The target is the HTH marR-type domain-containing protein from Actinomycetes, and the binder is a minibinder of 63 residues.

Target sequence: MAVKSAATRLEEKWRDILSVHARTMCEIDRVLHPHGLGASDFEVLDILASEAPGEGDQCRVQNLVGRVHLSQSALSRLIGRLEKDGLVERSVCVEDRRGVWVALTDKGRALHAEVLPLQRDVLARLLGSRAVPMP

Starting binder, the first working design: SNLEPRIERRTPDGLDYLVIRVVDKKTGMVRSFWARLDRPGPLERALAAYERWKRRYRREQRQ

Structure prediction before any mutation:
């Protein structure tokens, strides 16, 4: 009888995590599509909505890059799309060309609140009703 | 026009800024231009940025 190595069990666990993540992201895209949003769009709105009120739901674009795990160019294009839809406000610092801030508009805050239950329902259905394998 | 600019003062991170915030009432688009108050000509600098942006914005809206 062959006994699986610890390395093989870890790789199998990793692939299960990847599979659950891929299915979850795909389902989030599906439920958000009627609202004109993708999963990455929602992630940006969700991060901005979670900022402390004293910060005014603002975030420097550079700080956002690390939190959404997108390239700077991909994030810039996504922010531009959200801005054109009136969901976020882009603030440009005249003295610092890299000083760009992004914040939710009232419309963006309202849309985030509207779709948040849909995204949370996907998480509950796919992560809460499925056990992630434990060693 | 549909643009409604307003002048505001904001002090995030302990720095004072003069802010020109503009809303396009037709589309809901919002943009703002922030100039440090501790440097000369903050209104002039923010206005220059706003006017440059406004010219580009109006060309794109007519296409």
């Amino acid at each position: 009888m062959a006994v699986k190595s610890a390395a093989t069990r870890l790789e199998e666990k990793w692939r299960d995590i990847l599979s659950v993540h891929a299915r979850t992201m795909c389902e989030i895209d599906r439920v958000l599509h009627p609202h004109g949003l993708g999963a990455s769009d929602f992630e940006v709105l969700d991060i901005l909505a979670s900022e402390a009120p004293g910060e005014g739901d603002q975030c420097r674009v550079q700080n956002l890059v690390g939190r959404v795990h997108l390239s700077q160019s991909a994030l810039s294009r996504l922010i531009g799309r959200l801005e054109k839809d009136g969901l976020v406000e882009r603030s440009v610092c005249v003295e610092d060309r890299r000083g760009v801030w992004v914040a939710l508009t009232d419309k963006g805050r309202a849309l985030h609140a509207e779709v948040l239950p849909l995204q949370r329902d996907v998480l509950a259905r796919l992560l809460g009703s499925r056990a992630v394998p434990m060693p | 026009s549909n643009l409604e600019p307003r002048i505001e003062r904001r002090t995030p991170d302990g720095l004072d800024y003069l802010v020109i915030r503009v809303v396009d009432k037709k589309t809901g688009m919002v943009r703002s231009f922030w100039a440090r108050l501790d440097r000369p000509g903050p209104l002039e600098r923010a206005l220059a940025a706003y006017e440059r942006w406004k010219r580009r914005y109006r060309r794109e809206q007519r296409q």

Every structure and every verdict on binding here is computed; nothing has been measured in a laboratory.

## Step 1: R21E

R21 sits on the binder's second strand, where it lies against the target's E89 and forms a salt bridge with it. The mutation is R to E at position 21, which swaps a positive side chain for a negative one. If the binder carried it, would its predicted binding to the target get stronger?

Result: No, it is predicted to weaken instead, so R21 stays. The model gives no reliable placement for E21. The likely reason is charge: a glutamate here would face another glutamate, E89, where an arginine had an opposite charge to pair with.

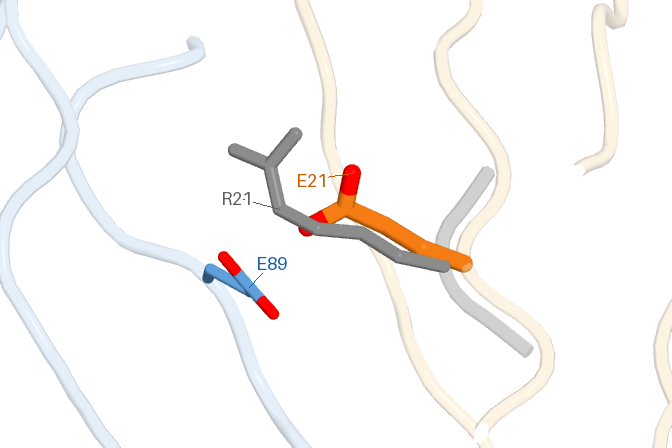
R21E on the binder, with the old side chain in gray, the new one in orange and the target's E89 in blue. These views use one predicted model apiece and draw its polar contacts as dashes; the text goes by what most predictions agree on, which may be fewer bonds.

## Step 2: S32Q

S32 is on the binder's third strand. It hydrogen-bonds to the target's E89 and S91, while its backbone pairs with the backbone of R90 and V92. The mutation is S to Q at position 32, which keeps a polar side chain but makes it longer. Is complex formation with the target predicted to be favoured or disfavoured?

Result: Disfavoured, by the prediction, and the working design keeps S32. No dependable position emerges for Q32, so the contacts cannot explain the result directly. Size is a plausible cause, since glutamine needs more room than serine.

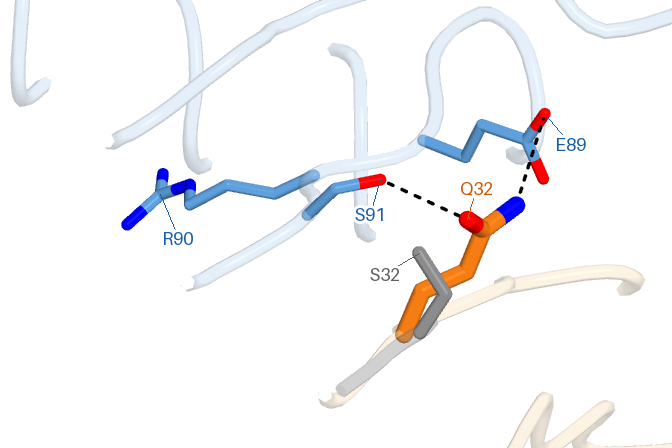
S32Q on the binder, beside the target's E89, R90 and S91.

## Step 3: R39D

R39 lies in a binder loop and only grazes the target's E95. The mutation is R to D at position 39, again turning a positive charge into a negative one. Would you expect it to destabilise the modelled binder–target complex?

Result: Yes, the complex is predicted to be destabilised, and R39 is retained. D39 has no trustworthy placement in the model. Even so, an acidic residue close to E95 probably meets repulsion where arginine met a mild attraction.

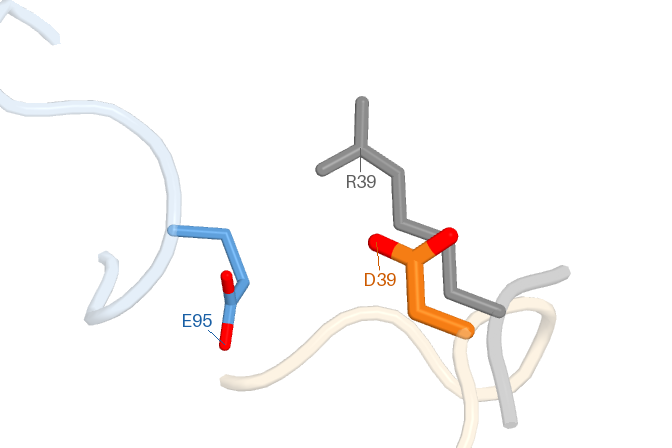
R39D on the binder, near the target's E95.

## Step 4: P12L

P12 is on the binder's first strand and makes no steady contact with the target. The mutation is P to L at position 12. What happens to predicted affinity for the target when it is introduced into the binder?

Result: Predicted affinity rises, and L12 joins the working design. The new side chain rests against the target's W101. Leucine probably helps by offering a greasy surface to a large aromatic neighbour that proline leaves untouched.

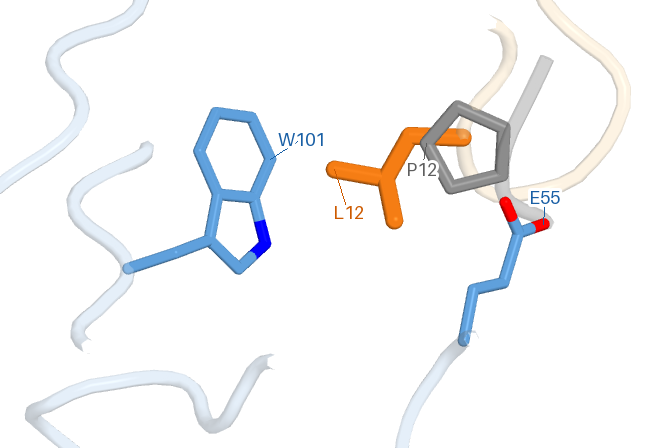
P12L on the binder, with the target's E55 and W101.

## Step 5: S32L

Position 32 comes up again, with S32 still bonded to the target's E89 and S91 and its backbone paired with R90 and V92. This time the mutation is S to L, which gives up the polar group for a larger, greasy one. Would predicted binding to the target get stronger?

Result: No, it is predicted to weaken by a large margin, so S32 remains. The model offers no firm position for L32. A likely reason is that leucine's side chain cannot hydrogen-bond, leaving the polar groups around it without a partner.

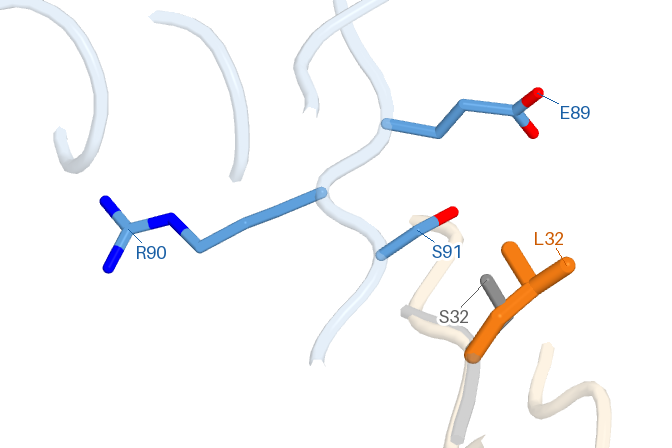
S32L on the binder, with the target's E89, R90 and S91.

## Step 6: D13K

D13 sits in a binder loop and comes only lightly into contact with the target's R60. The mutation is D to K at position 13, from negative to positive. Is formation of the complex predicted to be favoured or disfavoured?

Result: Disfavoured, according to the model, and D13 stays. K13 turns to the target's E55, touching it and hydrogen-bonding to it through its own backbone, while S32 loses its hydrogen bond to E89. The new contact evidently does not compensate, perhaps because a positive residue is a poor neighbour for R60.

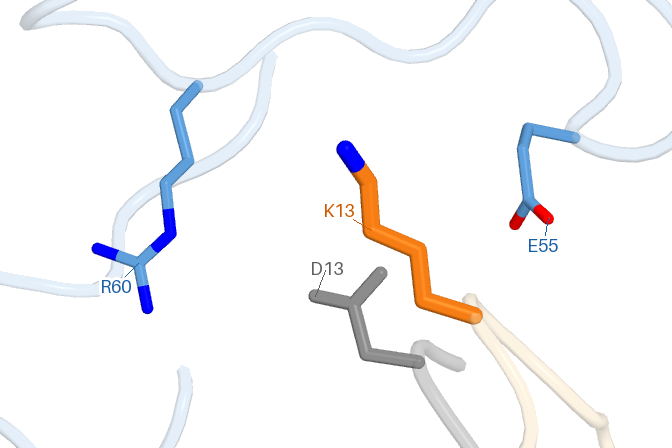
D13K on the binder, with the target's E55 and R60.

## Step 7: S32N

S32 still holds its hydrogen bonds to the target's E89 and S91 and its backbone pairing with R90 and V92. The mutation is S to N at position 32, to a side chain that is polar and only modestly larger. Would you expect it to destabilise the predicted complex?

Result: No, predicted stability stays about the same, and the working design continues with S32. N32 keeps all of those bonds, rests against S91, and adds a side-chain hydrogen bond to the backbone of R90. Elsewhere, the binder's V30 loses its contact with T105, which may offset the gain.

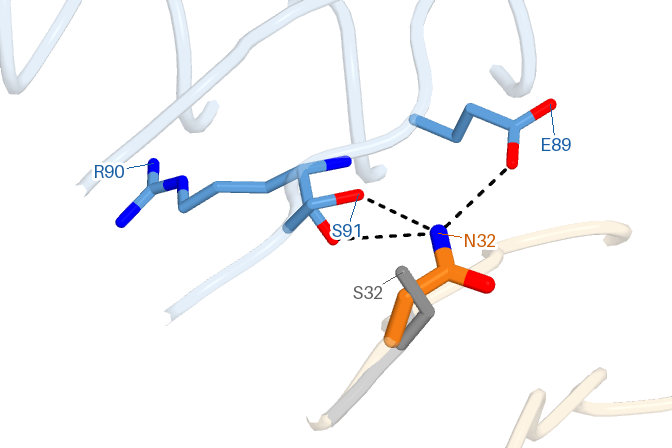
S32N on the binder, with the target's E89, R90 and S91.

## Step 8: D13E

D13 is still in the working design, just brushing the target's R60. The mutation is D to E at position 13, which keeps the negative charge on a slightly longer side chain. What happens to predicted affinity for the target?

Result: Predicted affinity rises, and E13 is carried forward. E13 now lies against R60 and forms a salt bridge with it. The extra length probably lets the acid reach a partner that aspartate only approaches.

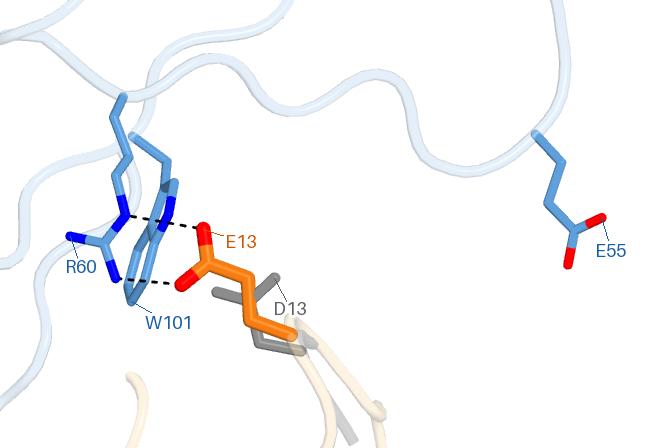
D13E on the binder, with the target's E55, R60 and W101.

## Step 9: S32R

In the current working design, S32 hydrogen-bonds to the target's E89, touches S91, and keeps its backbone pairing with R90 and V92. The mutation is S to R at position 32, to a long, positive side chain. If the binder carried it, would predicted binding get stronger?

Result: No, it is expected to weaken greatly, and S32 stays. R32 has no reliable placement, so any explanation is tentative. Its bulk is a likely problem, as with glutamine, and the positive charge of R90 nearby may add to it.

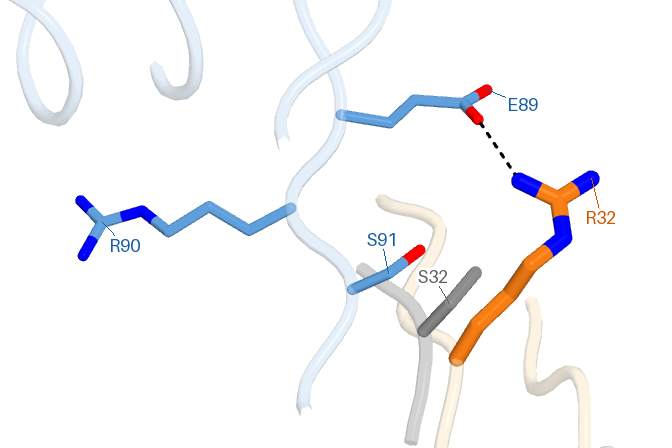
S32R on the binder, with the target's E89, R90 and S91.

## Step 10: R45Y

R45 is on the binder's helix and forms a salt bridge with the target's E95. The mutation is R to Y at position 45, which replaces a charged side chain with an uncharged aromatic one. Is complex formation predicted to be favoured or disfavoured?

Result: Disfavoured in the prediction, so R45 is kept. Y45 makes only slight contact with the target's V94, and the salt bridge is gone. Tyrosine has no positive charge to offer E95, which probably accounts for the loss.

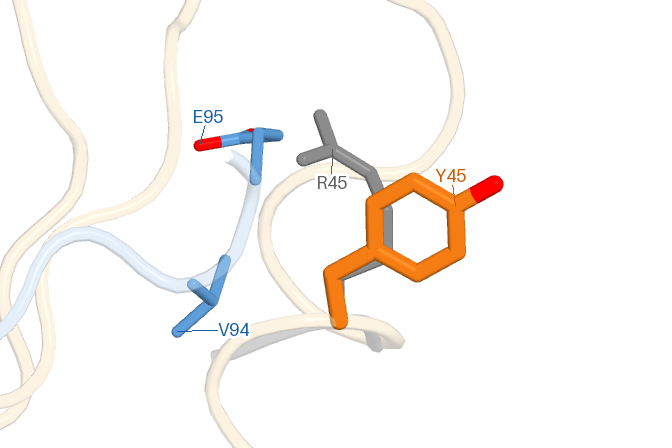
R45Y on the binder, with the target's V94 and E95.

## Step 11: W34M

W34 is on the third strand. It touches the target's S91 and hydrogen-bonds to it, and its backbone pairs with V92 and V94. The mutation is W to M at position 34, from a broad aromatic side chain to a slimmer, flexible one. Would you expect it to destabilise the modelled complex?

Result: No, the complex is predicted to be stabilised, and by a large margin; M34 enters the working design. It keeps the backbone pairing and now reaches S91, V92, C93 and W101. The binder's R10 also gains a salt bridge with E89 and a hydrogen bond to S91. Methionine's slimmer shape probably suits this patch better, though how much of the gain comes through R10 is unclear.

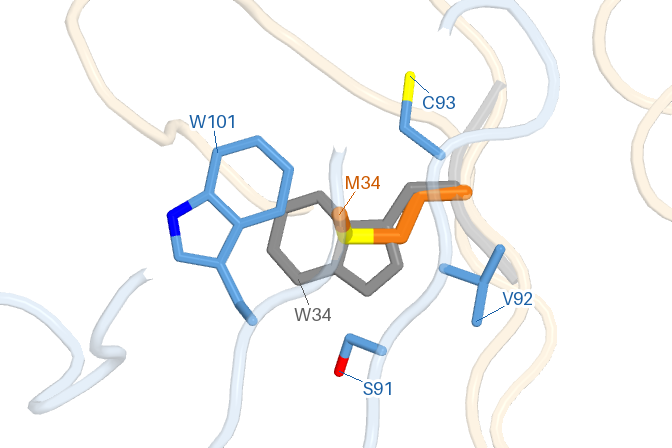
W34M on the binder, with the target's S91, V92, C93 and W101.

## Step 12: R21E

The mutation R to E at position 21 returns, now in a working design that carries L12, E13 and M34. R21 still forms its salt bridge with the target's E89. What happens to predicted affinity this time?

Result: Predicted affinity falls, and R21 stays. Here the model does place E21, close to E89 with the same negative charge, and M34 loses its contact with C93. Repulsion between the two acids is the likely cause.

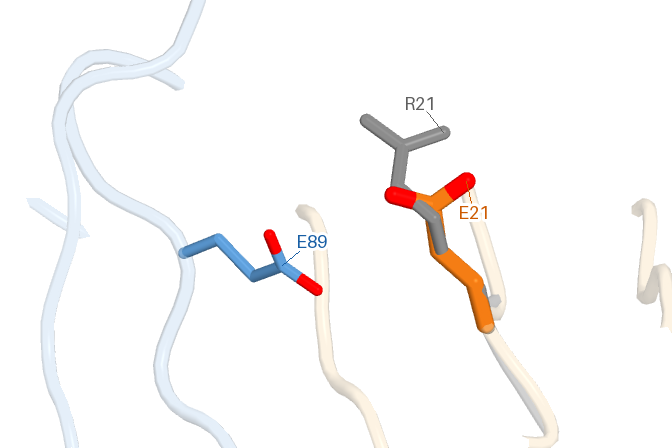
R21E on the binder in the updated working design, with the target's E89.

## Step 13: R36V

R36, near the end of the third strand, lies against the target's E95 and hydrogen-bonds to it through its backbone. The mutation is R to V at position 36, which removes a positive charge. Would predicted binding get stronger?

Result: No, it is predicted to stay about the same, and the working design keeps R36. V36 makes the same contact and the same backbone hydrogen bond. That bond does not depend on the side chain's charge, which probably explains why so little changes.

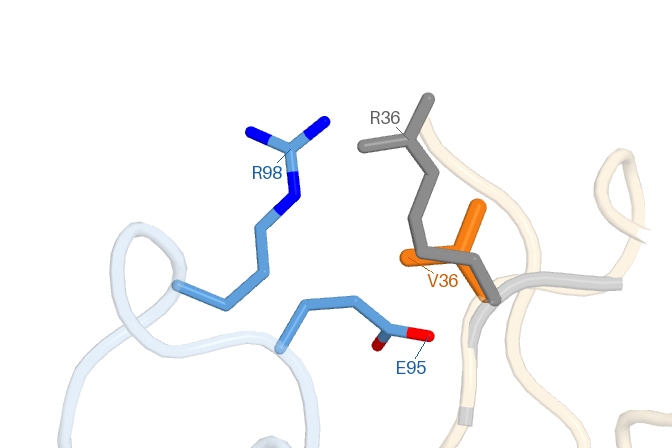
R36V on the binder, with the target's E95 and R98.

## Step 14: L12F

L12, gained earlier, now touches both Q58 and W101 on the target. The mutation is L to F at position 12, from one greasy side chain to a larger, aromatic one. Is complex formation predicted to be favoured or disfavoured?

Result: Disfavoured, by the prediction, and L12 stays. F12 still touches Q58 and W101, but M34 loses its contacts with V92 and C93. The bulkier ring may be disturbing its neighbour.

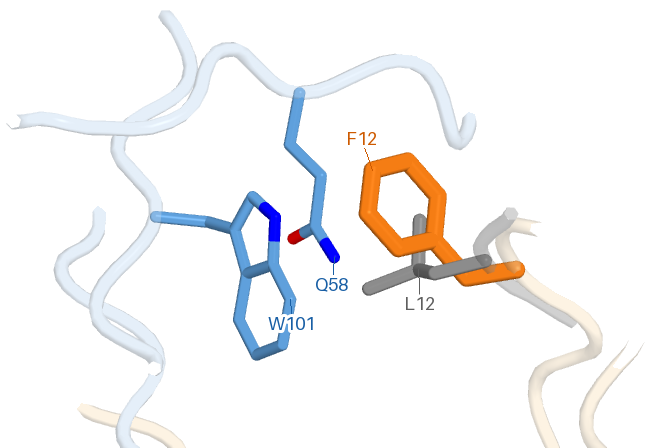
L12F on the binder, with the target's Q58 and W101.

## Step 15: A46V

A46 is on the binder's helix, at the margin of the interface, and makes only faint contact with the target's V94. The mutation is A to V at position 46, a small increase in greasy bulk. Would you expect it to destabilise the predicted complex?

Result: No, predicted stability likely stays the same, and A46 is kept. V46 touches V94 just as faintly, although M34 loses its contact with V92. The small added bulk seems to gain no real foothold on the target.

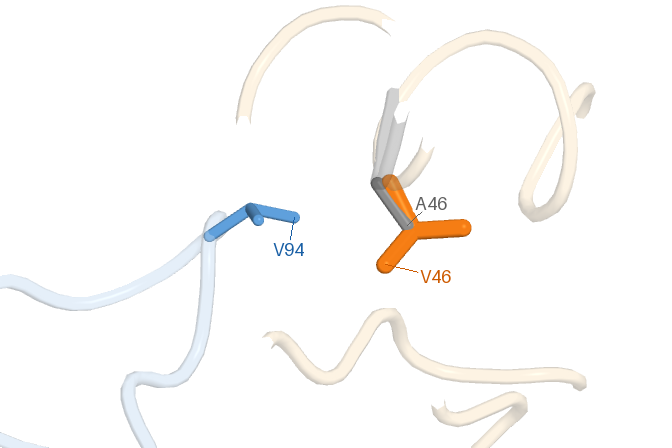
A46V on the binder, with the target's V94.

## Step 16: V30E

V30 is on the third strand and lies against the target's E89 and T105. The mutation is V to E at position 30, which puts a negative charge in place of a greasy side chain. What happens to predicted affinity for the target?

Result: Predicted affinity falls steeply, and V30 stays. E30 still touches E89 and T105, so contact is not what is missing. The likely trouble is its negative charge, set close to that of E89.

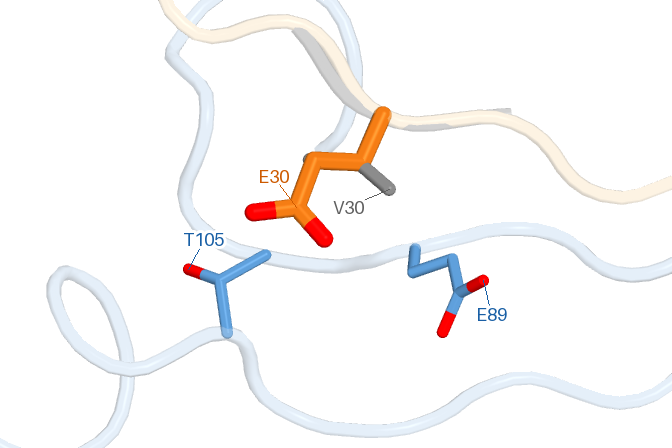
V30E on the binder, with the target's E89 and T105.

## The design that comes out ahead

The best design overall is the starting binder with three mutations, P12L, D13E and W34M. It is predicted to bind far better than the start.

Final binder: SNLEPRIERRTLEGLDYLVIRVVDKKTGMVRSFMARLDRPGPLERALAAYERWKRRYRREQRQ

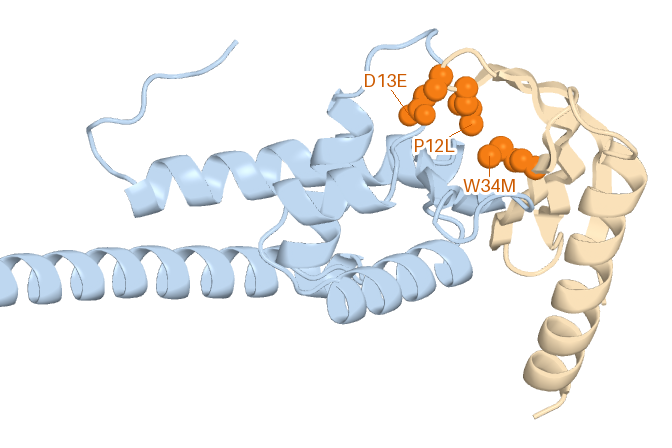
The whole final complex, with the target in pale blue, the binder in pale orange, and the side chains that differ from the start shown as orange spheres.

## What this target wants from a binder

The predictions favor a binder whose charges complement the target's. E89 and E95 call for positive partners: R21 and R10 pair with E89, and R45 with E95. Acids at 21, 30 and 39 all score worse, most severely at 30, where an uncharged valine serves well. R60 is the reverse case: at position 13, glutamate beats aspartate, and lysine does worse than aspartate.

The greasy patch around W101 favors side chains of moderate size. Leucine at 12 is predicted to beat both proline and phenylalanine, and methionine at 34 to beat tryptophan by a wide margin. Only those two residues are compared at 34, and R10's new contacts arrive with the methionine, so the reason for that gain is less certain than its size.

Position 32 favors a small polar side chain beside E89 and S91. Serine and asparagine come out about even, glutamine is worse, and leucine and arginine are far worse. Backbone pairing along the third strand, with R90, V92 and V94, is worth preserving too.

Some positions are more forgiving. Arginine and valine score alike at 36, as do alanine and valine at 46. M29 and R31 both contact E83 but are never varied, so their importance remains open. The things to avoid, then, are acids facing E89 or E95, a positive residue near R60, and bulky side chains at 12 or 32.